# Designing a nanobody against a Brachybacterium nucleotidyltransferase family protein

A surface that mixes aromatic, aliphatic and polar side chains poses a double problem: a binder must displace water from the oily groups while leaving the polar ones with partners. The site studied here, on a nucleotidyltransferase family protein from Brachybacterium, spread such a mixture across a helix, a strand and nearby loops.

Target sequence: MDAEVVTHQPTVTLQDVRAAAPRIRSVVKKHRGTGRVLVFGSVARGTTSRASDVDLLVEFESAASYFDLIAAQLELSDELGVPVDVMSLGARGRAADHARAQAVALT

Starting nanobody: QVQLQESGGGLVQPGGSLRLSCAASGSVSDIEFTGWYRQPPGKQREWVATIFSNGNIMYADSVKGRFAISRDNAKNTVYLQMNDLKPEDTAVYYCNAVSDWKLSWGQGTQVTVSS

Backbone model:
């Protein structure tokens, strides 16, 4: 008799993300981030107790490339156990403007 | 927003070949590059190959000489031709694209290399 497979979607809160701030900054700096990180999206608004993903604005050094963004996103997802979406703090466009307007500091 | 759909995965014997496709739709005109990543069982997703909008191509050392990435602009599709496949190439293969400073991923296609 096979064991029943239970699908579970892990969730996190802003408090969880902030508790992981040292790990988050370490990963970001490894991938040419400056260490400045903001949180946006549903986890940042405080209107839900739990979120199934984490949206981060990350400041990257001028020499960084999109490969650094991809690597940071993948490693942060692994570290936090939920999908992480990384956007450059210096990105242009409406989506970036809206993200910056709603973002809160990581710490 | 860009949507990506992978196809072409399957079961193949060592030494065999497969061609993966990554079809892009939505806001495709501003894609700066498209790439392939793979996630072997129990491991982190790792980079495989990238094709840039200007045509430049990069490969991971582990696949150089065996894999070839290409693009059909008329179909908004990027291909990964995988030759001389090895059991170590077994993974879920994901394509991604960067547009407007946002990374998009497909759902993945399974490649299994087993005798």
């Amino acid at each position: 008799m096979d064991a029943e497979v239970v699908t579970h979607q892990p969730t996190v809160t802003l408090q969880d993300v902030r508790a992981a701030a040292p790990r988050i900054r370490s990963v970001v700096k490894k991938h040419r981030g400056t260490g400045r990180v903001l949180v946006f999206g549903s986890v940042a608004r405080g209107t839900t107790s739990r979120a199934s993903d984490v949206d981060l604005l990350v400041e990257f050094e001028s020499a960084a490339s999109y490969f650094d963004l991809i690597a940071a996103q993948l490693e942060l997802s692994d570290e936090l156990g939920v999908p992480v979406d990384v956007m450059s703090l210096g990105a242009r466009g409406r989506a970036a403007d809206h993200a910056r307007a709603q973002a809160v500091a990581l710490t | 927003q860009v949507q990506l759909q992978e196809s072409g995965g399957g079961l193949v014997q060592p030494g065999g070949s497969l061609r993966l496709s990554c079809a892009a739709s939505g806001s495709v005109s501003d894609i700066e590059f498209t790439g392939w990543y793979r996630q072997p069982p129990g491991k982190q997703r790792e980079w495989v190959a990238t094709i840039f909008s200007n045509g430049n191509i990069m490969y991971a050392d582990s696949v150089k000489g065996r894999f070839a990435i290409s693009r059909d602009n008329a179909k908004n599709t990027v291909y990964l031709q995988m030759n001389d496949l090895k059991p170590e190439d077994t993974a879920v293969y994901y394509c991604n694209a960067v547009s407007d400073w946002k990374l998009s991923w497909g759902q993945g296609t399974q490649v299994t290399v087993s005798s």

Residues are numbered sequentially along each chain, not by an antibody scheme. All structures and outcomes were computed predictions, and none was tested by experiment. The starting nanobody, which had no reliably modelled position on the target, served as the first lead.

1. L103I in the binder's CDR3 was expected to raise affinity for the target. A defined complex emerged, with I103 against L69, I70 and Q73 of the target helix. Isoleucine is the same size as leucine but branches nearer the backbone, so the gain probably came from shape. This candidate became the current lead.

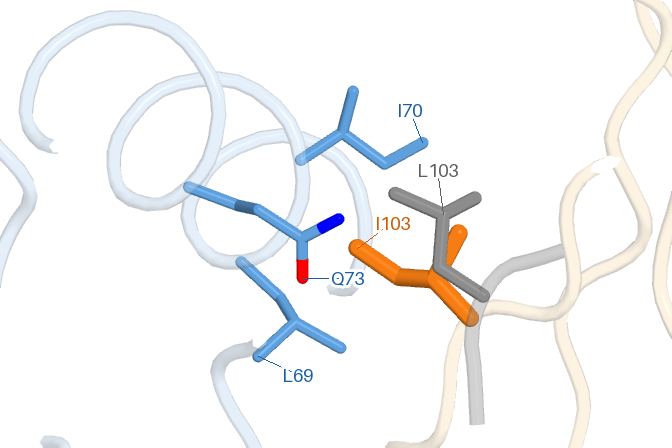
L103I beside target L69, I70 and Q73, with the old side chain in gray, the new one in orange and target residues in blue. Dashes in these pictures mark polar contacts in a single prediction; the text counts only contacts that most of the models share.

2. For W101L, also in CDR3, predicted affinity was far lower than that of the current lead. The tryptophan had lain against target F60, A64, S65, Y66, L69 and S88 and made a backbone hydrogen bond with Y66. Leucine presumably could not fill the space of the broad indole ring, and no dependable complex remained.

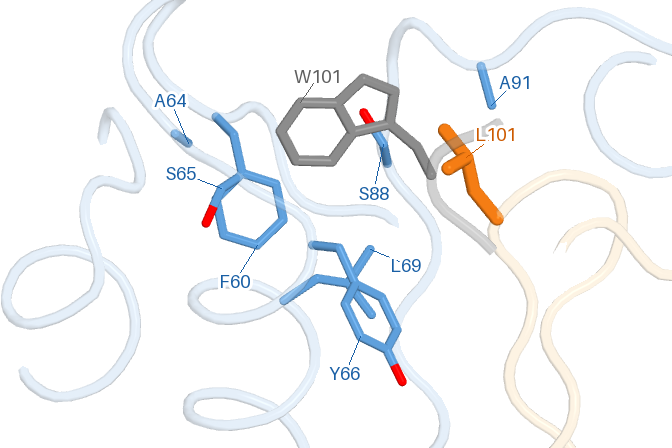
W101L among target F60, A64, S65, Y66, L69 and S88.

3. Carrying V98L in CDR3, the binder was predicted to attach much less firmly. Valine had nestled against target Y66 and I70, whereas the leucine candidate could not be placed with confidence. This suggested little room for a longer side chain.

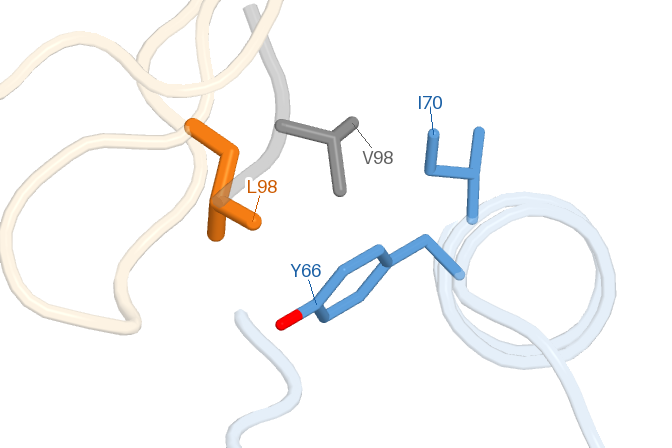
V98L next to target Y66 and I70.

4. Following I103M, the target was expected to be bound far worse than by the current lead. The fit against target L69, I70 and Q73 gave way to an uncertain arrangement. Methionine is nonpolar too, but its flexible, unbranched chain may have matched the helix poorly.

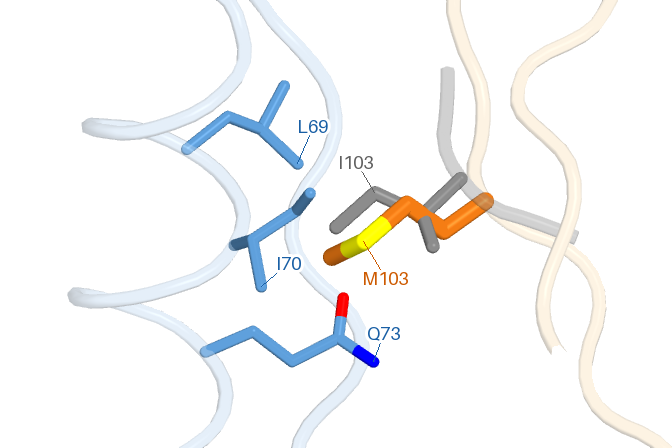
I103M with target L69, I70 and Q73.

5. When the binder took on W101R, the computed result was a large loss of binding. No reliable complex was found. Arginine probably made a poor substitute for the aromatic surface that had met target F60, Y66 and L69, and its charge would be costly to bury.

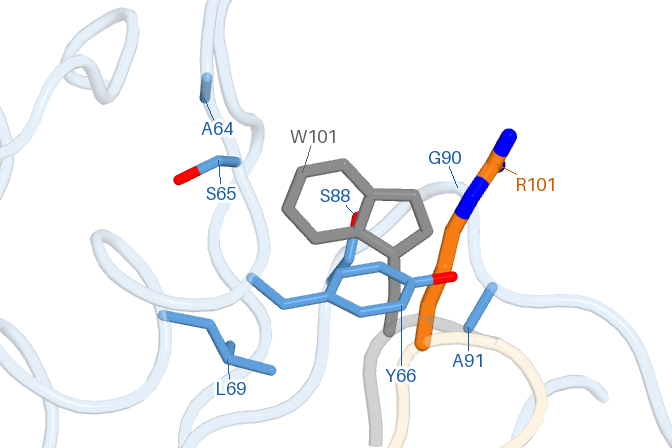
W101R laid onto the earlier design's pose, near target A64, S65, Y66, L69 and S88.

6. Swapped into the current lead, F52Y in CDR2 and N96D in CDR3 severely impaired predicted binding. Binder F52 had rested on target F67, and binder N96 had grazed target I70; afterwards the binder had no clear placement. A new hydroxyl or a new charge could have been unwelcome beside these nonpolar groups, but the effects were not separated.

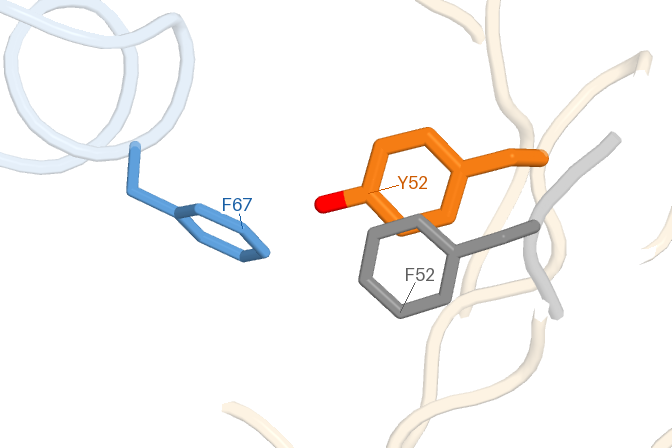
F52Y beside target F67.

7. E32A in CDR1 and M58E in CDR2 were together expected to raise affinity. Binder position 32 touched target Y66 both before and after, while position 58 made no lasting contact in either form. Removing a charge beside the aromatic ring may have helped, although neither change could be credited alone. Both were carried forward.

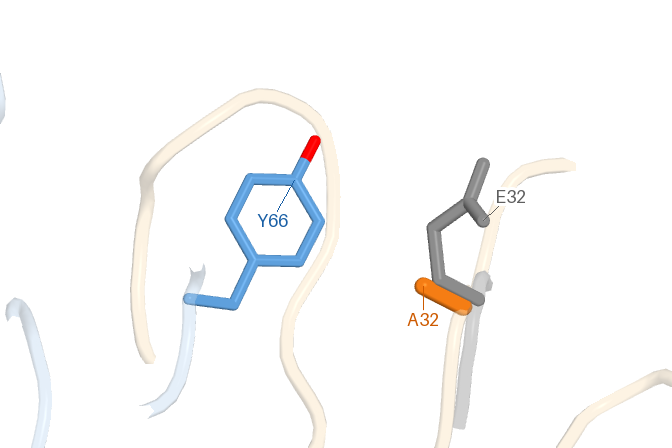
E32A beside target Y66.

8. For D100H in CDR3, modelled affinity was lower than that of the current lead. Aspartate had made a backbone hydrogen bond with target Y66 and another hydrogen bond to the backbone of target R92. Histidine only brushed target Y66 and A91, suggesting that the small carboxylate suited this polar edge better.

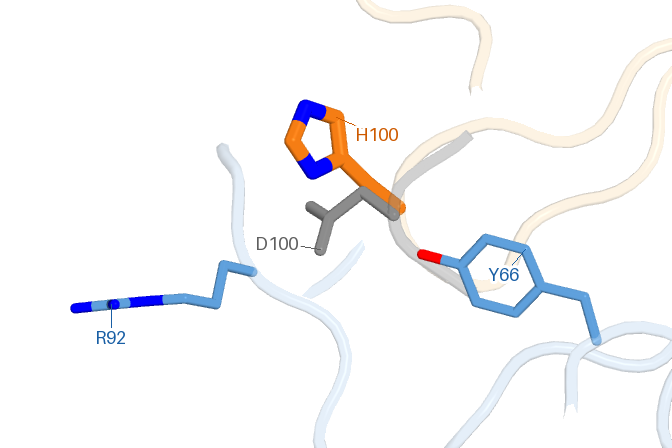
D100H with target Y66 and R92.

9. Carrying A32M, the binder was expected to hold the target much less firmly. Methionine still met target Y66, but binder D100 lost its backbone hydrogen bond with that residue. The longer side chain may have crowded its neighbours, though the contacts did not account for so large a decline.

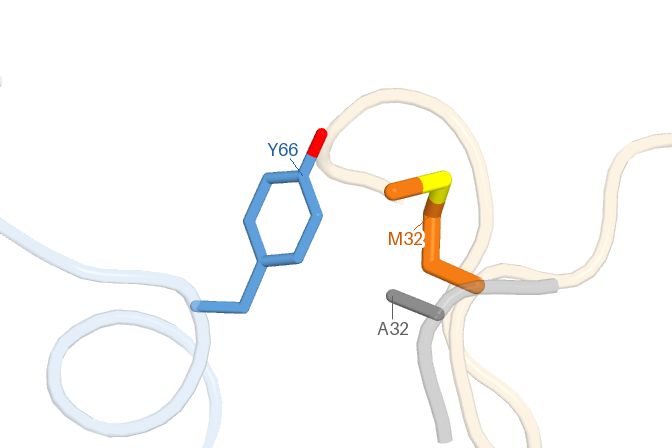
A32M next to target Y66.

10. Following F33I in CDR1 and I103L in CDR3, predicted binding was worse than with the current lead. Position 33 kept target Y66 but lost F67 and I70, while position 103 kept target I70 and Q73 but lost L69. Binder W47 gained target F67. Binder Q44 and W101 parted from target D78 and F60, respectively, and binder D100 lost its bond with target Y66. The return to leucine was a plausible contributor, given the first candidate, but was not isolated here.

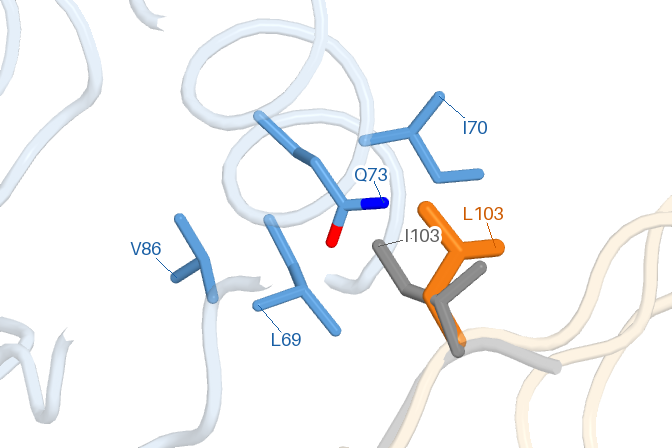
I103L with target L69, I70, Q73 and V86.

11. When the binder took on I103H, a large loss of binding was predicted, and no trustworthy complex remained. A flat, polar imidazole was probably ill suited to the spot beside target L69 and I70 that isoleucine had occupied.

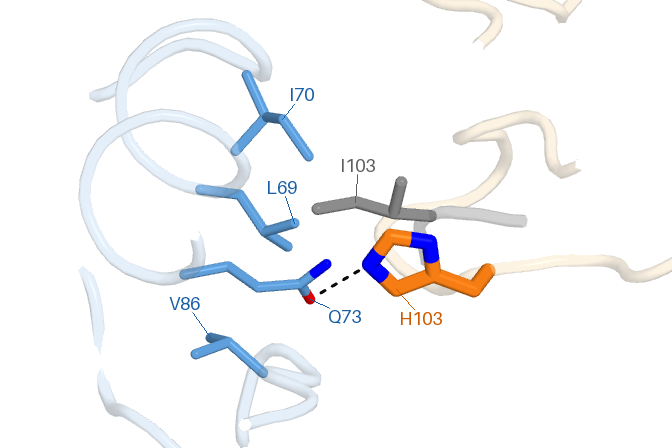
I103H near target L69, I70, Q73 and V86.

12. Swapped into CDR3 of the current lead, K102F greatly impaired modelled binding. Lysine and phenylalanine both lay against target M87, so the contacts left the result unexplained. The loss of charge or of flexibility may have mattered.

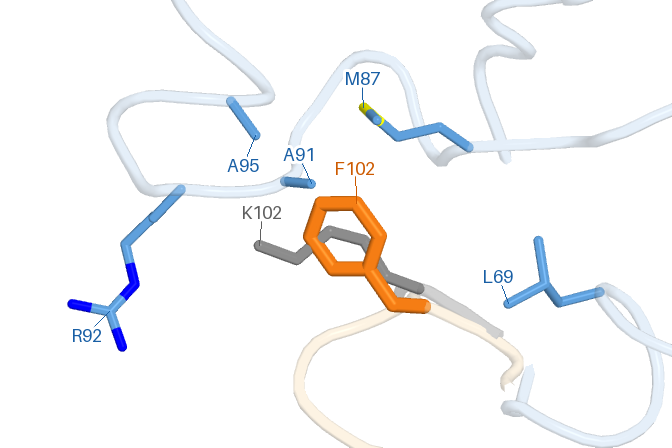
K102F amid target L69, M87, A91, R92 and A95.

13. I103V in the binder was expected to lower affinity. Valine retained target L69 and I70 but no longer reached Q73, and binder D100 lost its backbone hydrogen bond with target Y66. Branching near the backbone apparently preserved much of the fit, while isoleucine's extra carbon supplied useful reach.

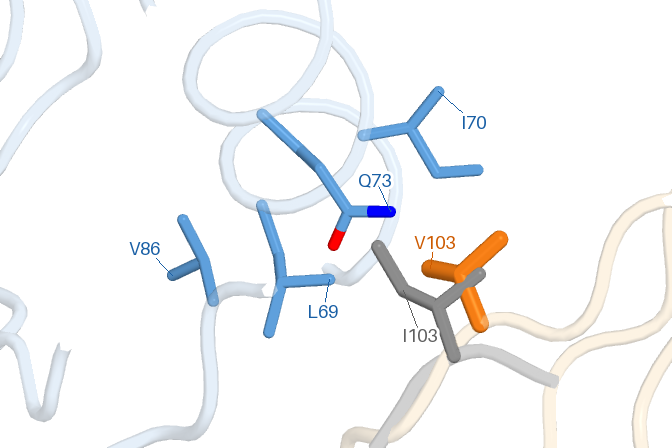
I103V beside target L69, I70, Q73 and V86.

14. For V98F with D100F, computed affinity was far lower than that of the current lead. Valine had fitted against target Y66 and I70, and aspartate had hydrogen bonded with target Y66 and R92. With two bulky rings in their place, the binder found no convincing position. Crowding, lost polar contacts or both could have been responsible.

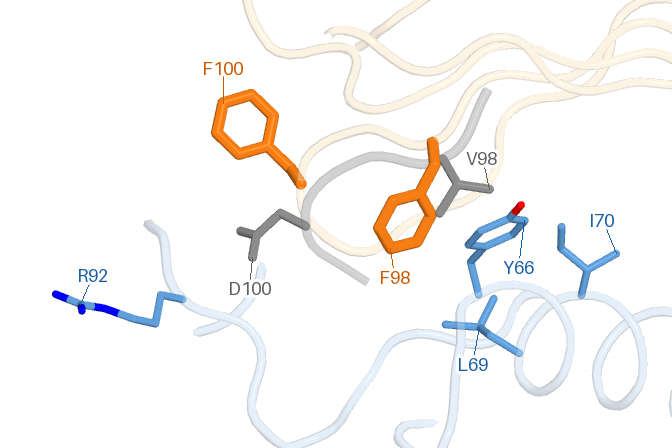
V98F and D100F with target Y66, L69, I70 and R92.

15. Carrying F33V in CDR1 and T50G in CDR2, the binder was predicted to attach less firmly. V33 kept target Y66 but not F67 or I70, and G50 lacked threonine's light touch on target F67. Binder W47 gained target F67, but binder W101 lost target F60 and A64, and binder D100 lost its bond with target Y66. Together, the smaller residues may have unsettled the seating of CDR3.

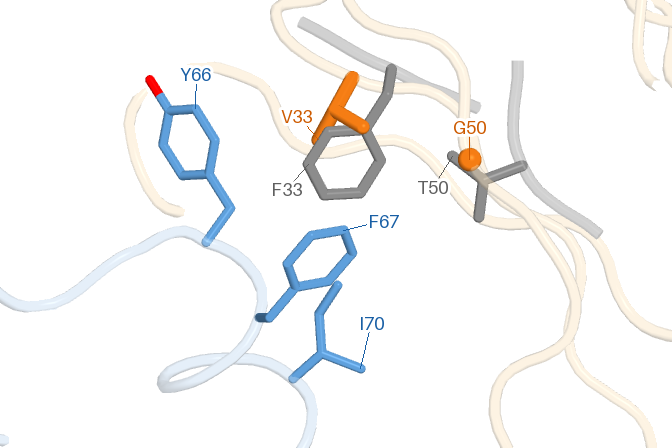
F33V and T50G near target Y66, F67 and I70.

16. Following F33L, the target was expected to be bound better than by the current lead. Leucine kept target Y66 and gave up F67 and I70, binder W47 settled against target F67, and binder D100 lost its backbone hydrogen bond with target Y66. The same shifts had accompanied isoleucine and valine here, so they did not explain the gain. Leucine's shape may have fitted better, or those earlier candidates may have suffered from their second changes. F33L was carried forward.

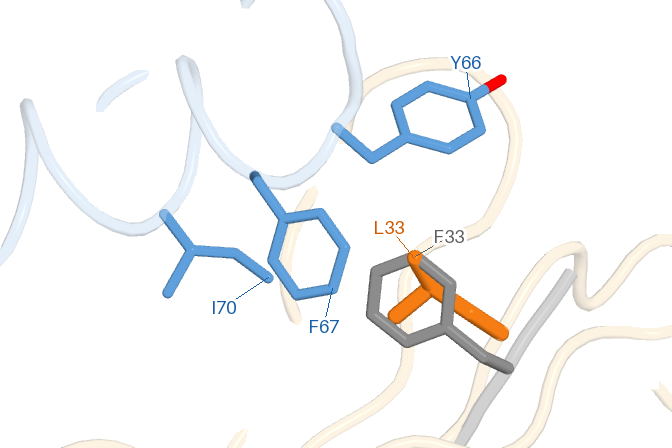
F33L with target Y66, F67 and I70.

17. When the binder took on N54D in CDR2, the predicted result was essentially no change in binding. Neither residue engaged the target consistently, which probably made the added charge unimportant. The current lead was retained.

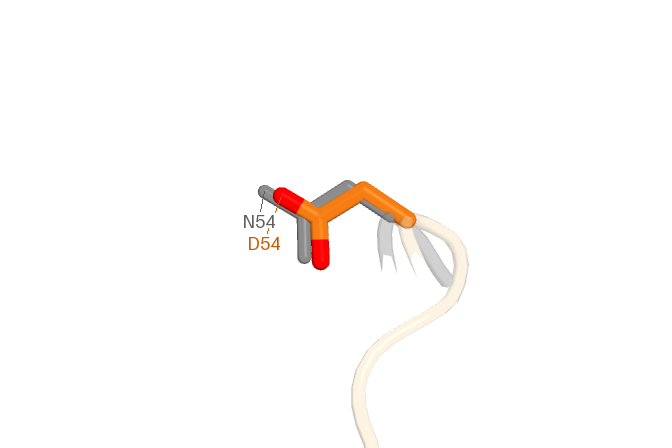
N54D, with no target residue close enough to be drawn.

18. Swapped into the current lead, F52L and K102R left modelled binding about the same. Arginine met target M87 as lysine had, while binder L52 and W47 were both out of steady contact with target F67. Either those contacts were dispensable or the two changes offset each other. Neither was kept.

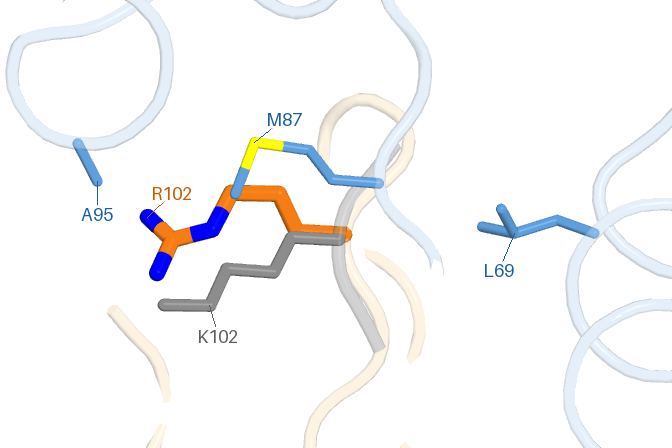
K102R near target L69, M87 and A95.

The best design overall was candidate 16, which carried E32A, F33L, M58E and L103I. It was predicted to bind far better than the starting nanobody, although its interface was modelled with only moderate confidence.

Final nanobody: QVQLQESGGGLVQPGGSLRLSCAASGSVSDIALTGWYRQPPGKQREWVATIFSNGNIEYADSVKGRFAISRDNAKNTVYLQMNDLKPEDTAVYYCNAVSDWKISWGQGTQVTVSS

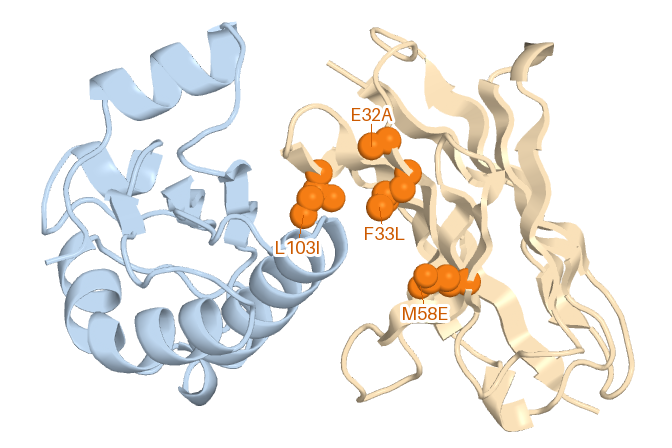
The whole final complex, with the target in pale blue, the binder in pale orange and the side chains that differ from the start as orange spheres.

The predictions favored a binder that covered the target's helix with closely fitted nonpolar side chains. CDR3 supplied the core: a compact valine at 98 against target Y66 and I70, an isoleucine at 103 against target L69, I70 and Q73, and a tryptophan at 101 spanning helix, loop and strand, its backbone hydrogen bonded to that of target S88. Binder A32 and L33 flanked target Y66, and binder W47, T50 and F52 met target F67. From the framework, Y37 and W105 covered target I70 and L74, R45 lay against target L74, and Q44 hydrogen bonded to target D78.

Around this core, the predictions favored a small residue at binder position 32, leucine over phenylalanine at 33, aspartate over histidine at 100, and a long, positively charged side chain at 102. They argued against replacing W101, enlarging V98 or A32, and putting phenylalanine at 102. At position 103, nonpolar character alone was not enough, since even close relatives of isoleucine were predicted to bind less well.